# Designing a minibinder for a TfoX N-terminal domain

A phenylalanine on a loop is the landmark of this binding site, offering a flat, oily ring beside backbone groups that can form hydrogen bonds. It belongs to a bacterial TfoX N-terminal domain-containing protein, the target of a 66-residue minibinder. Every structure and binding effect here is a computational prediction, with no experimental measurement behind it.

The target sequence: MSAGLPSGGLLPVSSDYLAYVLEQLAGLAGLSARRMFGGVGLYCEELFFGLIDNDTLYLRVNDDNRADYTARGMSAFRPYADRPELSMSYYEAPADVLEDPAQLVSWARRSVAVAAGKLAGKPAARRPGRAGAPKTRPQR

The starting binder: QRRRPRSPEELILELFRERHPEAYRLLMRAVRRGYMTEEEMRELERLLAGAGPVWIQDFISDLPIQ

Modelled complex:
């Protein structure tokens, strides 16, 4: 008999759900999670690529990967239930994808690329001659 | 030139300002400054407890903690 937390709904993201998501994503190198602001943020090498809200995993989406989600009837994350017309570009991971770690990691990598591309979409700054010596690894 | 339509993210941030004005001011000061202090992080988390806007993590992920 567990004498742990007695009532359901104590945390917005249950520990069991979070542990399950992290296990399914174990193949994603550089994964970390932060429990803050009533949910969990998911990061890959500091890039915020997904979130968990109310025991639901959402992954970052742009025009390149949106069809994968909408073809399965997944909806965009709506941060305010009373304003359903306001959504963010994060979509619920389909159940069949979540249940297959290889698929989930593949879809998550695309969301990481979306996050990285968001930064790369900024105009390139001036490219001054670099004083440093960038390292290139010798190829064997 | 007409006013440009706001993006969904801009509208969500505006609603955040209306509902959590103290948290919004703290967040925007840190964004303008370019970093967030540990004390400001704790205050932001305290102000937002129970409100739960997890997407705020995306905003602060680009700010160094000092």
């Amino acid at each position: 008999m567990s004498a742990g937390l007695p009532s359901g709904g104590l945390l917005p993201v249950s520990s069991d759900y979070l542990a399950y998501v992290l296990e399914q994503l174990a193949g994603l190198a550089g994964l970390s999670a932060r429990r803050m602001f009533g949910g969990v943020g998911l990061y890959c090498e500091e890039l915020f690529f997904g979130l968990i809200d109310n025991d639901t995993l959402y992954l970052r989406v742009n025009d390149d990967n949106r069809a994968d989600y909408t073809a399965r009837g997944m909806s965009a994350f709506r941060p305010y239930a009373d304003r359903p017309e306001l959504s963010m570009s994060y979509y619920e991971a389909p159940a069949d994808v979540l249940e297959d770690p290889a698929q989930l990691v593949s879809w998550a990598r695309r969301s990481v690329a979306v996050a990285a591309g968001k930064l790369a979409g900024k105009p390139a700054a001036r490219r001054p001659g670099r004083a440093g010596a960038p390292k290139t690894r010798p190829q064997r | 030139q007409r006013r440009r339509p706001r993006s969904p993210e801009e509208l969500i941030l505006e609603l955040f300002r209306e509902r959590h004005p103290e948290a919004y001011r703290l967040l925007m000061r840190a964004v303008r400054r370019g970093y967030m202090t540990e004390e400001e992080m704790r205050e932001l988390e305290r102000l937002l407890a129970g409100a739960g806007p997890v997407w705020i993590q995306d905003f602060i992920s680009d700010l160094p903690i000092q």

At the start, the binder's helices 3 and 4 gather around that ring, the target's Phe37. Helix 4 also reaches the target's strands, while helix 1 lies along another target loop, from Pro79 to Met88. Each mutant is made from the best design so far and compared with it.

## Around the target's loops

What does Pro53Ala do in the binder loop before helix 4? Predicted affinity increases, and the change is kept. Proline only grazes the target's Phe37, whereas alanine forms a backbone-to-backbone hydrogen bond with it. The binder also shifts, bringing its Trp55 against the target's Tyr80. Alanine has the backbone NH that proline lacks, which plausibly explains the gain.

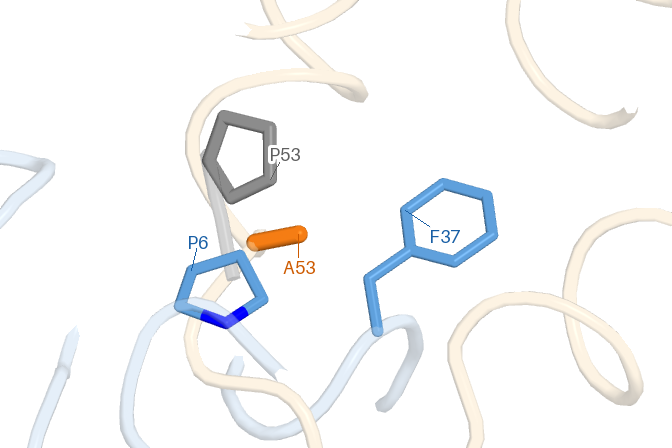
Pro53Ala beside target Pro6 and Phe37, with the old side chain in gray, the new one in orange and target residues in blue. Each close-up shows one of several predicted models, with close polar atoms joined by dashes; some don't hold up in repeat predictions, and the text doesn't count them.

How does Ile12Lys fare in helix 1? The modelled interaction gets weaker, so isoleucine stays. It nestles against the target's Pro79, Tyr80 and Leu86, and lysine trades these for Met88. This largely nonpolar patch seems to suit a branched hydrocarbon better than a flexible, charged chain.

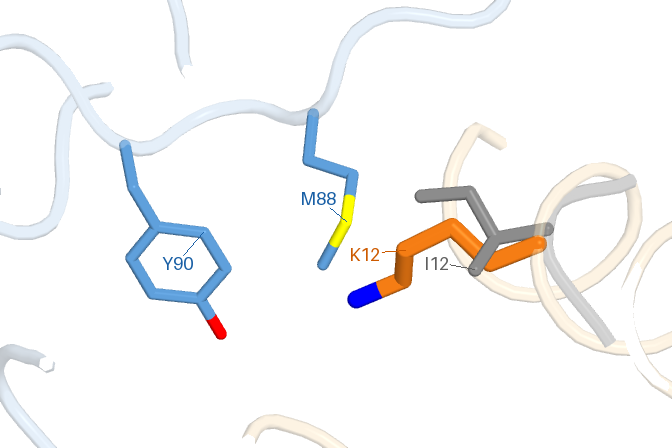
Ile12Lys near target Met88 and Tyr90, with the old binder overlaid on the new pose.

What about Val54Phe, at the start of helix 4? The modelled interface deteriorates, and valine remains. Phenylalanine preserves the backbone bond to the target's Phe37 and reaches its Asp53 and Phe77, but loses its Val40. The ring may be too bulky to sit comfortably here, despite its wider reach.

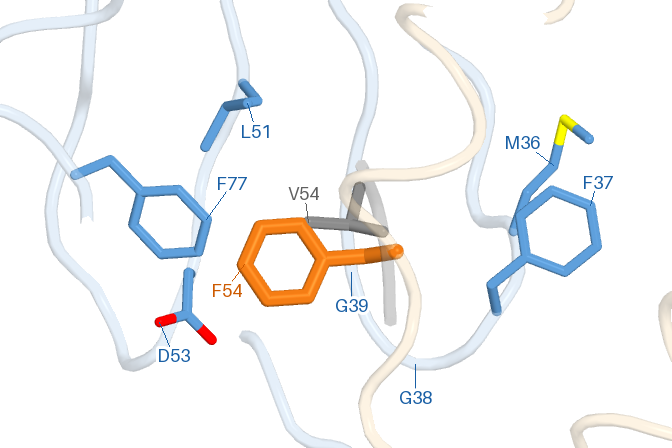
Val54Phe among target Phe37, Gly39, Leu51, Asp53 and Phe77.

## Helix 1 and its neighbours

Does Glu9Asp make a difference? Predicted affinity is essentially unchanged, and the change is not adopted. Neither acid holds a steady contact with the target from this helix 1 position, which fits the neutral result.

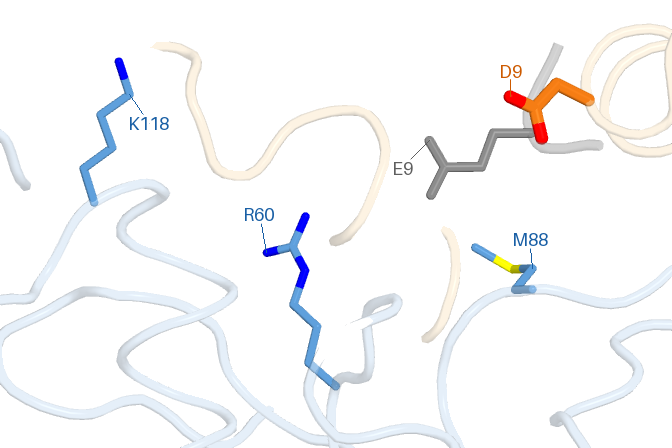
Glu9Asp shown with target Arg60, Met88 and Lys118.

What happens when Leu11Phe and Leu15Ile in helix 1 join Ile56Val in helix 4? Predicted affinity decreases sharply, and the mutant is dropped. Position 11 still meets the target's Leu86, and position 15 adds that residue to its contacts with target Tyr80 and Arg83. The shorter Val56, however, only brushes the target's Phe37, where isoleucine rests firmly. That loss may matter, but the three changes cannot be separated.

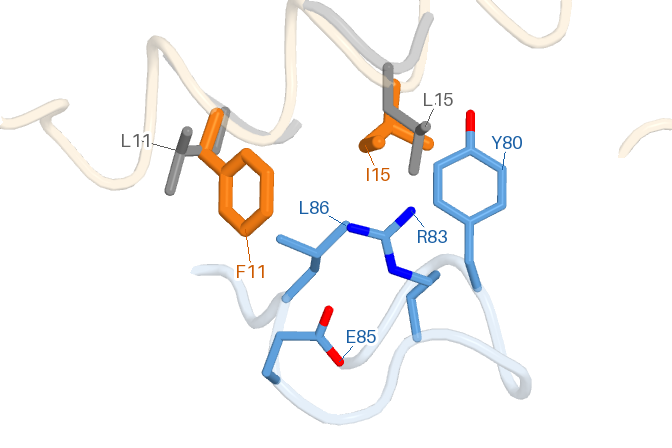
Leu15Ile and Leu11Phe beside target Tyr80, Arg83, Glu85 and Leu86.

And Pro8Tyr and Leu11Phe, combined with Glu45Met in helix 3? The modelled interface deteriorates badly, so none is kept. Beforehand, Pro8 skims the target's Ser87, Leu11 meets its Leu86 and Glu45 lies against its Phe37. The mutant cannot be placed reliably on the target, leaving no trustworthy new contacts to explain the result.

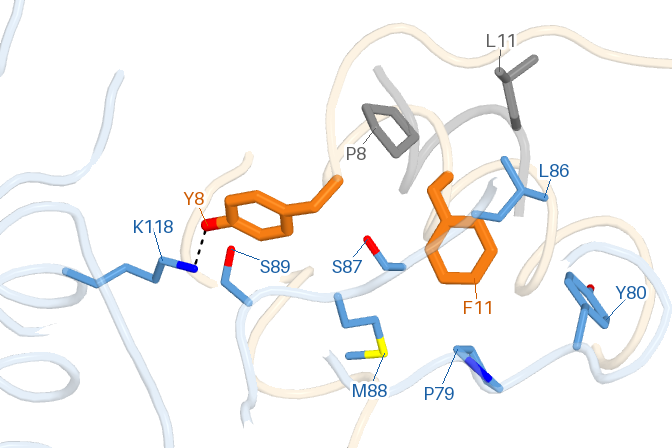
Leu11Phe and Pro8Tyr shown with target Pro79, Tyr80, Leu86, Ser87 and Met88.

## The target's strands and the adjoining loop

How does helix 4 respond to Gln57Phe? The modelled interaction gets stronger, making this the best design so far. Glutamine hydrogen-bonds to the target's Tyr43 and Arg34 backbone while touching its Met36, Phe37 and Phe48. Phenylalanine gives up the bonds but lies against all those residues, plus target Val40 and Gly41. Filling this aromatic-lined hollow appears to be worth more than the polar bonds. A salt bridge also forms between binder Glu38 and target Arg34, although binder Trp55 loses touch with target Phe77 and Tyr80.

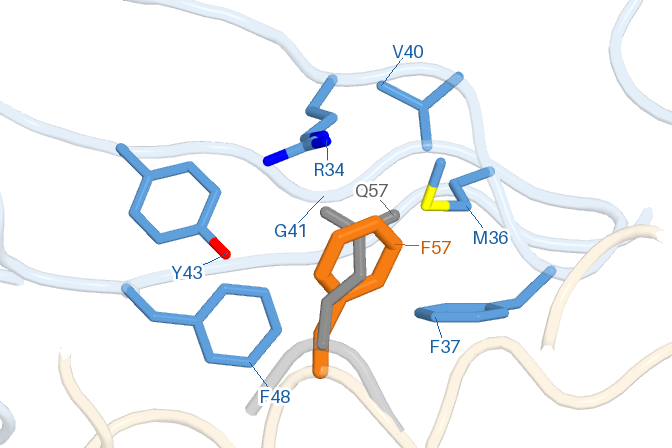
Gln57Phe among target Arg34, Met36, Phe37, Val40, Gly41, Tyr43 and Phe48.

What comes of Glu45Asp in helix 3? Predicted affinity holds about level, so the best design so far keeps glutamate. Both acids sit against the target's Met36 and Phe37 and hydrogen-bond to the backbone of the latter. The shorter one apparently does the same job.

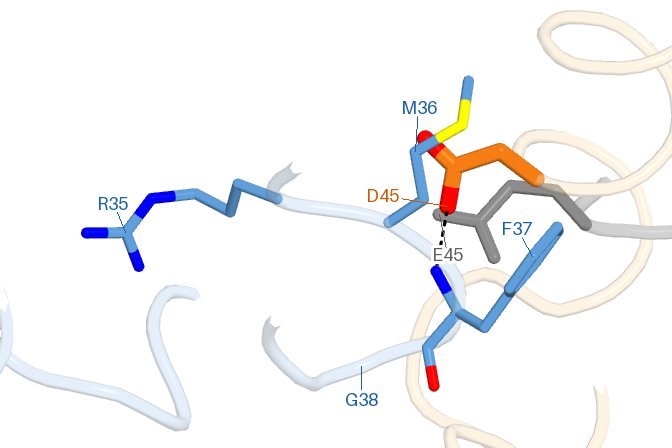
Glu45Asp beside target Arg35, Met36, Phe37 and Gly38.

## Helix 4 and its flanking loops

Does Leu63Trp, in the loop after helix 4, alter anything? Predicted affinity decreases, and leucine stays. Neither residue engages the target consistently, so the contacts do not explain the decline.

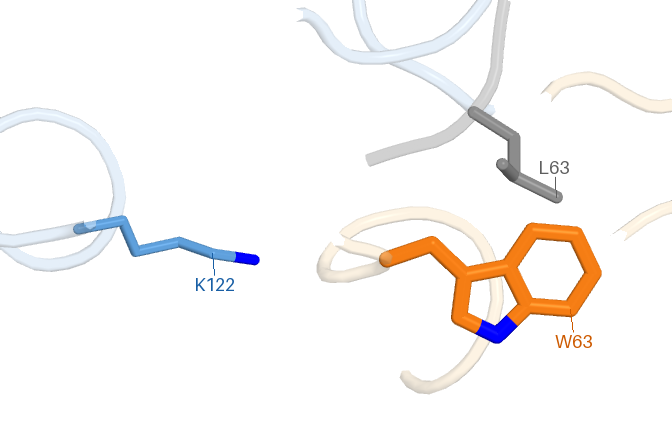
Leu63Trp near target Lys122, with the old binder overlaid on the new pose.

What does Gly52Val do in the loop before that helix? It weakens the modelled interaction and is discarded. A faint contact with the target's Phe37 gives way to an equally faint one with its Asp53, and binder Phe57 loses target Tyr43. Valine has no polar side-chain group to offer the acid, and its branching may strain the loop.

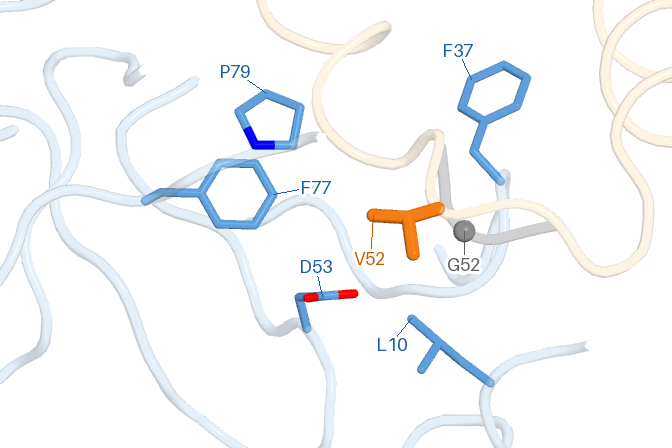
Gly52Val shown with target Phe37, Asp53, Phe77 and Pro79.

How about Ile60His, further along helix 4? Predicted affinity falls steeply, and isoleucine is retained. It has no steady target contact in the best design so far, and histidine only skims the target's Met36, Phe37 and Tyr43. Meanwhile, binder Phe57 parts from target Arg34 and Tyr43. A polar ring one helical turn away may unsettle that phenylalanine.

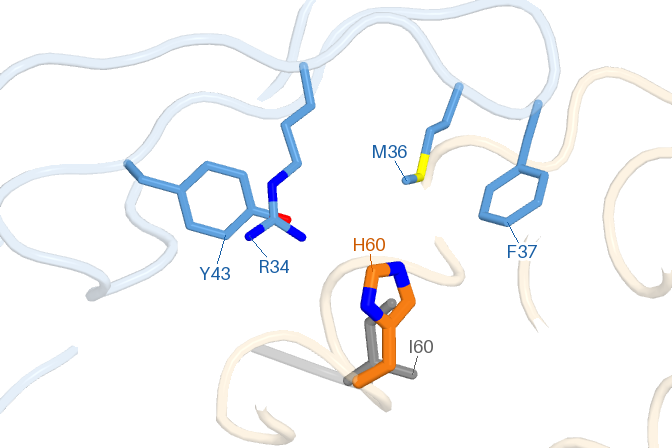
Ile60His near target Arg34, Met36, Phe37 and Tyr43, with the old binder overlaid on the new pose.

What follows from Phe57Trp? The modelled interface deteriorates, so phenylalanine stays. Tryptophan keeps most of the same neighbours, but loses the target's Val40 and picks up its Gly132. Since phenylalanine outperforms both glutamine and tryptophan, the hollow seems to favor a nonpolar ring of moderate size.

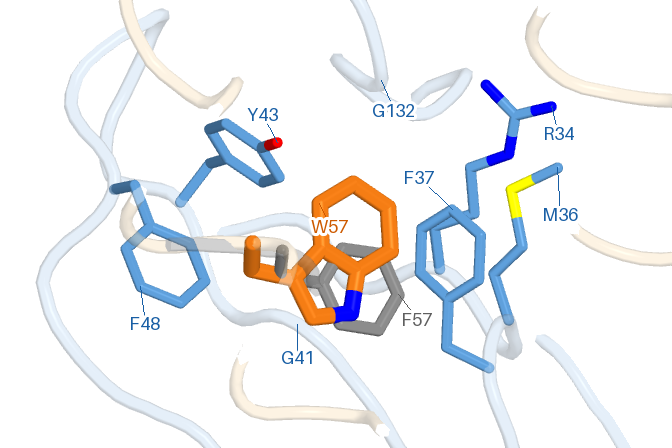
Phe57Trp among target Arg34, Met36, Phe37, Tyr43, Phe48 and Gly132.

Back in the loop before helix 4, how does Ala53Lys fare? The modelled interaction gets much weaker, and alanine remains. The backbone bond to target Phe37 survives and lysine reaches target Tyr80, while binder Trp55 replaces Val54 against target Phe77. These contacts do not clearly account for so large a drop, though fitting a long, charged chain near aromatic rings may be costly.

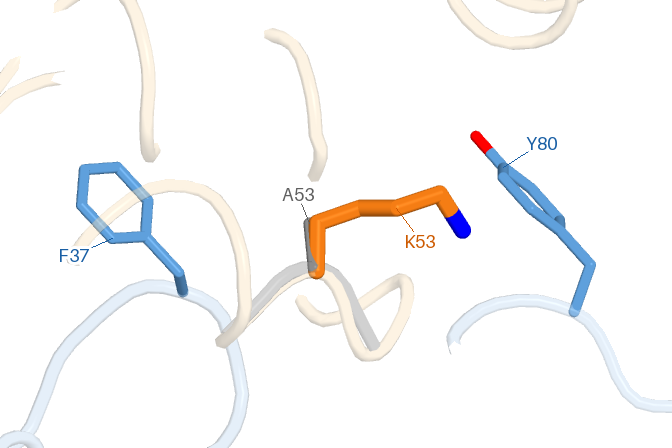
Ala53Lys shown with target Phe37 and Tyr80.

## Across helices 3 and 4

What is the effect of Trp55Ile and Asp58Ala in helix 4, together with Pro64Ile in the following loop? Predicted affinity decreases greatly, and all three are left behind. Position 55 keeps the target's Pro79 but exchanges its Met88 for Tyr80. Alanine cannot make Asp58's salt bridge to target Arg60 or its hydrogen bond to target Tyr90, and position 64 has no lasting contact either way. The binder also shifts, breaking the backbone bond between its Ala53 and target Phe37. The lost polar links are plausible causes, but no single change can be blamed.

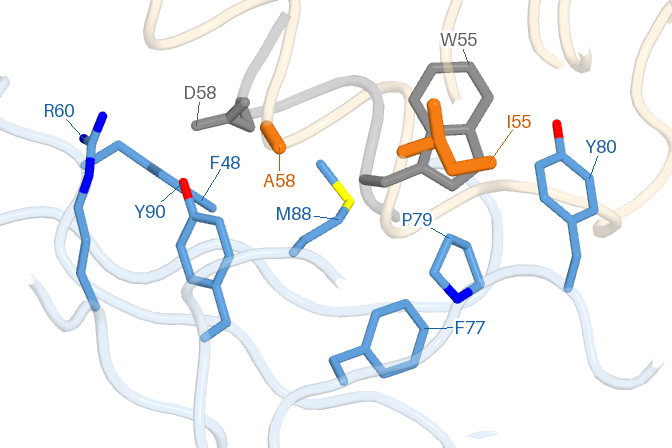
Asp58Ala and Trp55Ile among target Phe48, Arg60, Pro79, Tyr80, Met88 and Tyr90.

What does Glu45Met do on its own? The modelled interface deteriorates severely, and the change is rejected. Methionine still touches the target's Met36, but loses both the contact with its Phe37 and the hydrogen bond to that backbone. Also in helix 3, Met41 leaves target Phe37 and Glu38 loses its salt bridge to target Arg34. Given that aspartate is tolerated at position 45, a hydrogen-bonding group there may help seat the helix.

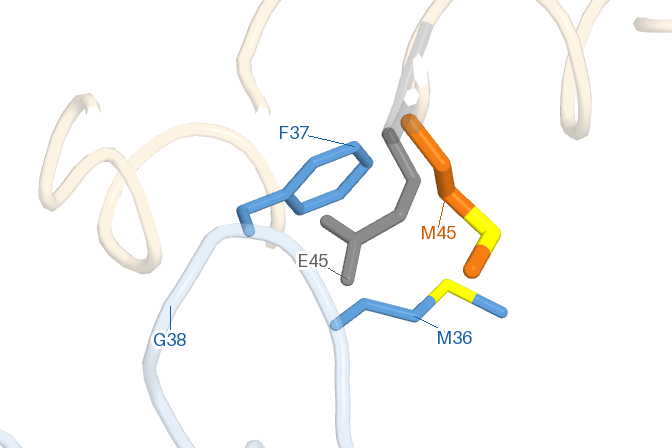
Glu45Met beside target Met36, Phe37 and Gly38.

How do Glu45Asp, Gly52Asn and Trp55Phe fare together? Predicted affinity increases, and all three are carried forward. Asp45 preserves glutamate's contacts. Asn52 hydrogen-bonds to the target's Asp53, which valine's side chain cannot do, and Phe55 adds target Tyr80 while keeping Pro79 and Met88. Elsewhere, binder Met41, Ile60 and Asp62 gain contacts with target Arg34, Phe37 and Leu119, respectively. Glu45Asp alone is neutral, which points toward the other changes without showing how they share the gain.

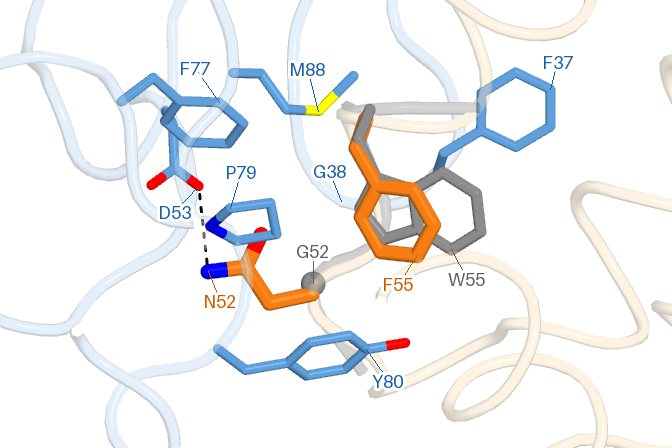
Trp55Phe and Gly52Asn among target Phe37, Asp53, Pro79, Tyr80 and Met88.

## The interface as a whole

That mutant is the best design overall, combining Glu45Asp, Gly52Asn, Pro53Ala, Trp55Phe and Gln57Phe. Its interface is modelled with confidence, and its predicted affinity is far above that of the starting binder.

The final sequence: QRRRPRSPEELILELFRERHPEAYRLLMRAVRRGYMTEEEMRELDRLLAGANAVFIFDFISDLPIQ

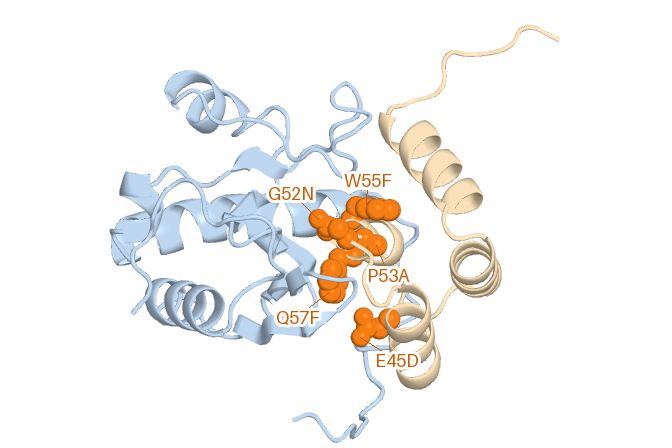
The final complex, with the target in pale blue, the binder in pale orange and side chains that differ from the start as orange spheres.

The predictions favor a binder that holds the target's Phe37 by both ring and backbone. Nonpolar side chains at binder positions 41, 44, 56 and 60 surround it, while the backbones of Ala53 and Val54 and either acid at position 45 supply hydrogen bonds. Next door, phenylalanine is the best of the residues tried at position 57 for the hollow lined by target Met36, Tyr43 and Phe48.

Along the target's Pro79 to Met88 loop, the favored design presents hydrophobic Leu11, Ile12, Leu15 and Phe55. Polar pairs complete the interface: binder Asp58 with target Arg60 and Tyr90, binder Glu38 with target Arg34, binder Arg19 with target Asp82, and binder Asn52 with target Asp53.

On the binder, the predictions argue against proline or lysine at 53, lysine at 12, methionine at 45, valine at 52 and histidine at 60. They also discourage bulk for its own sake, since phenylalanine at 54 and tryptophan at 57 or 63 each lower predicted affinity.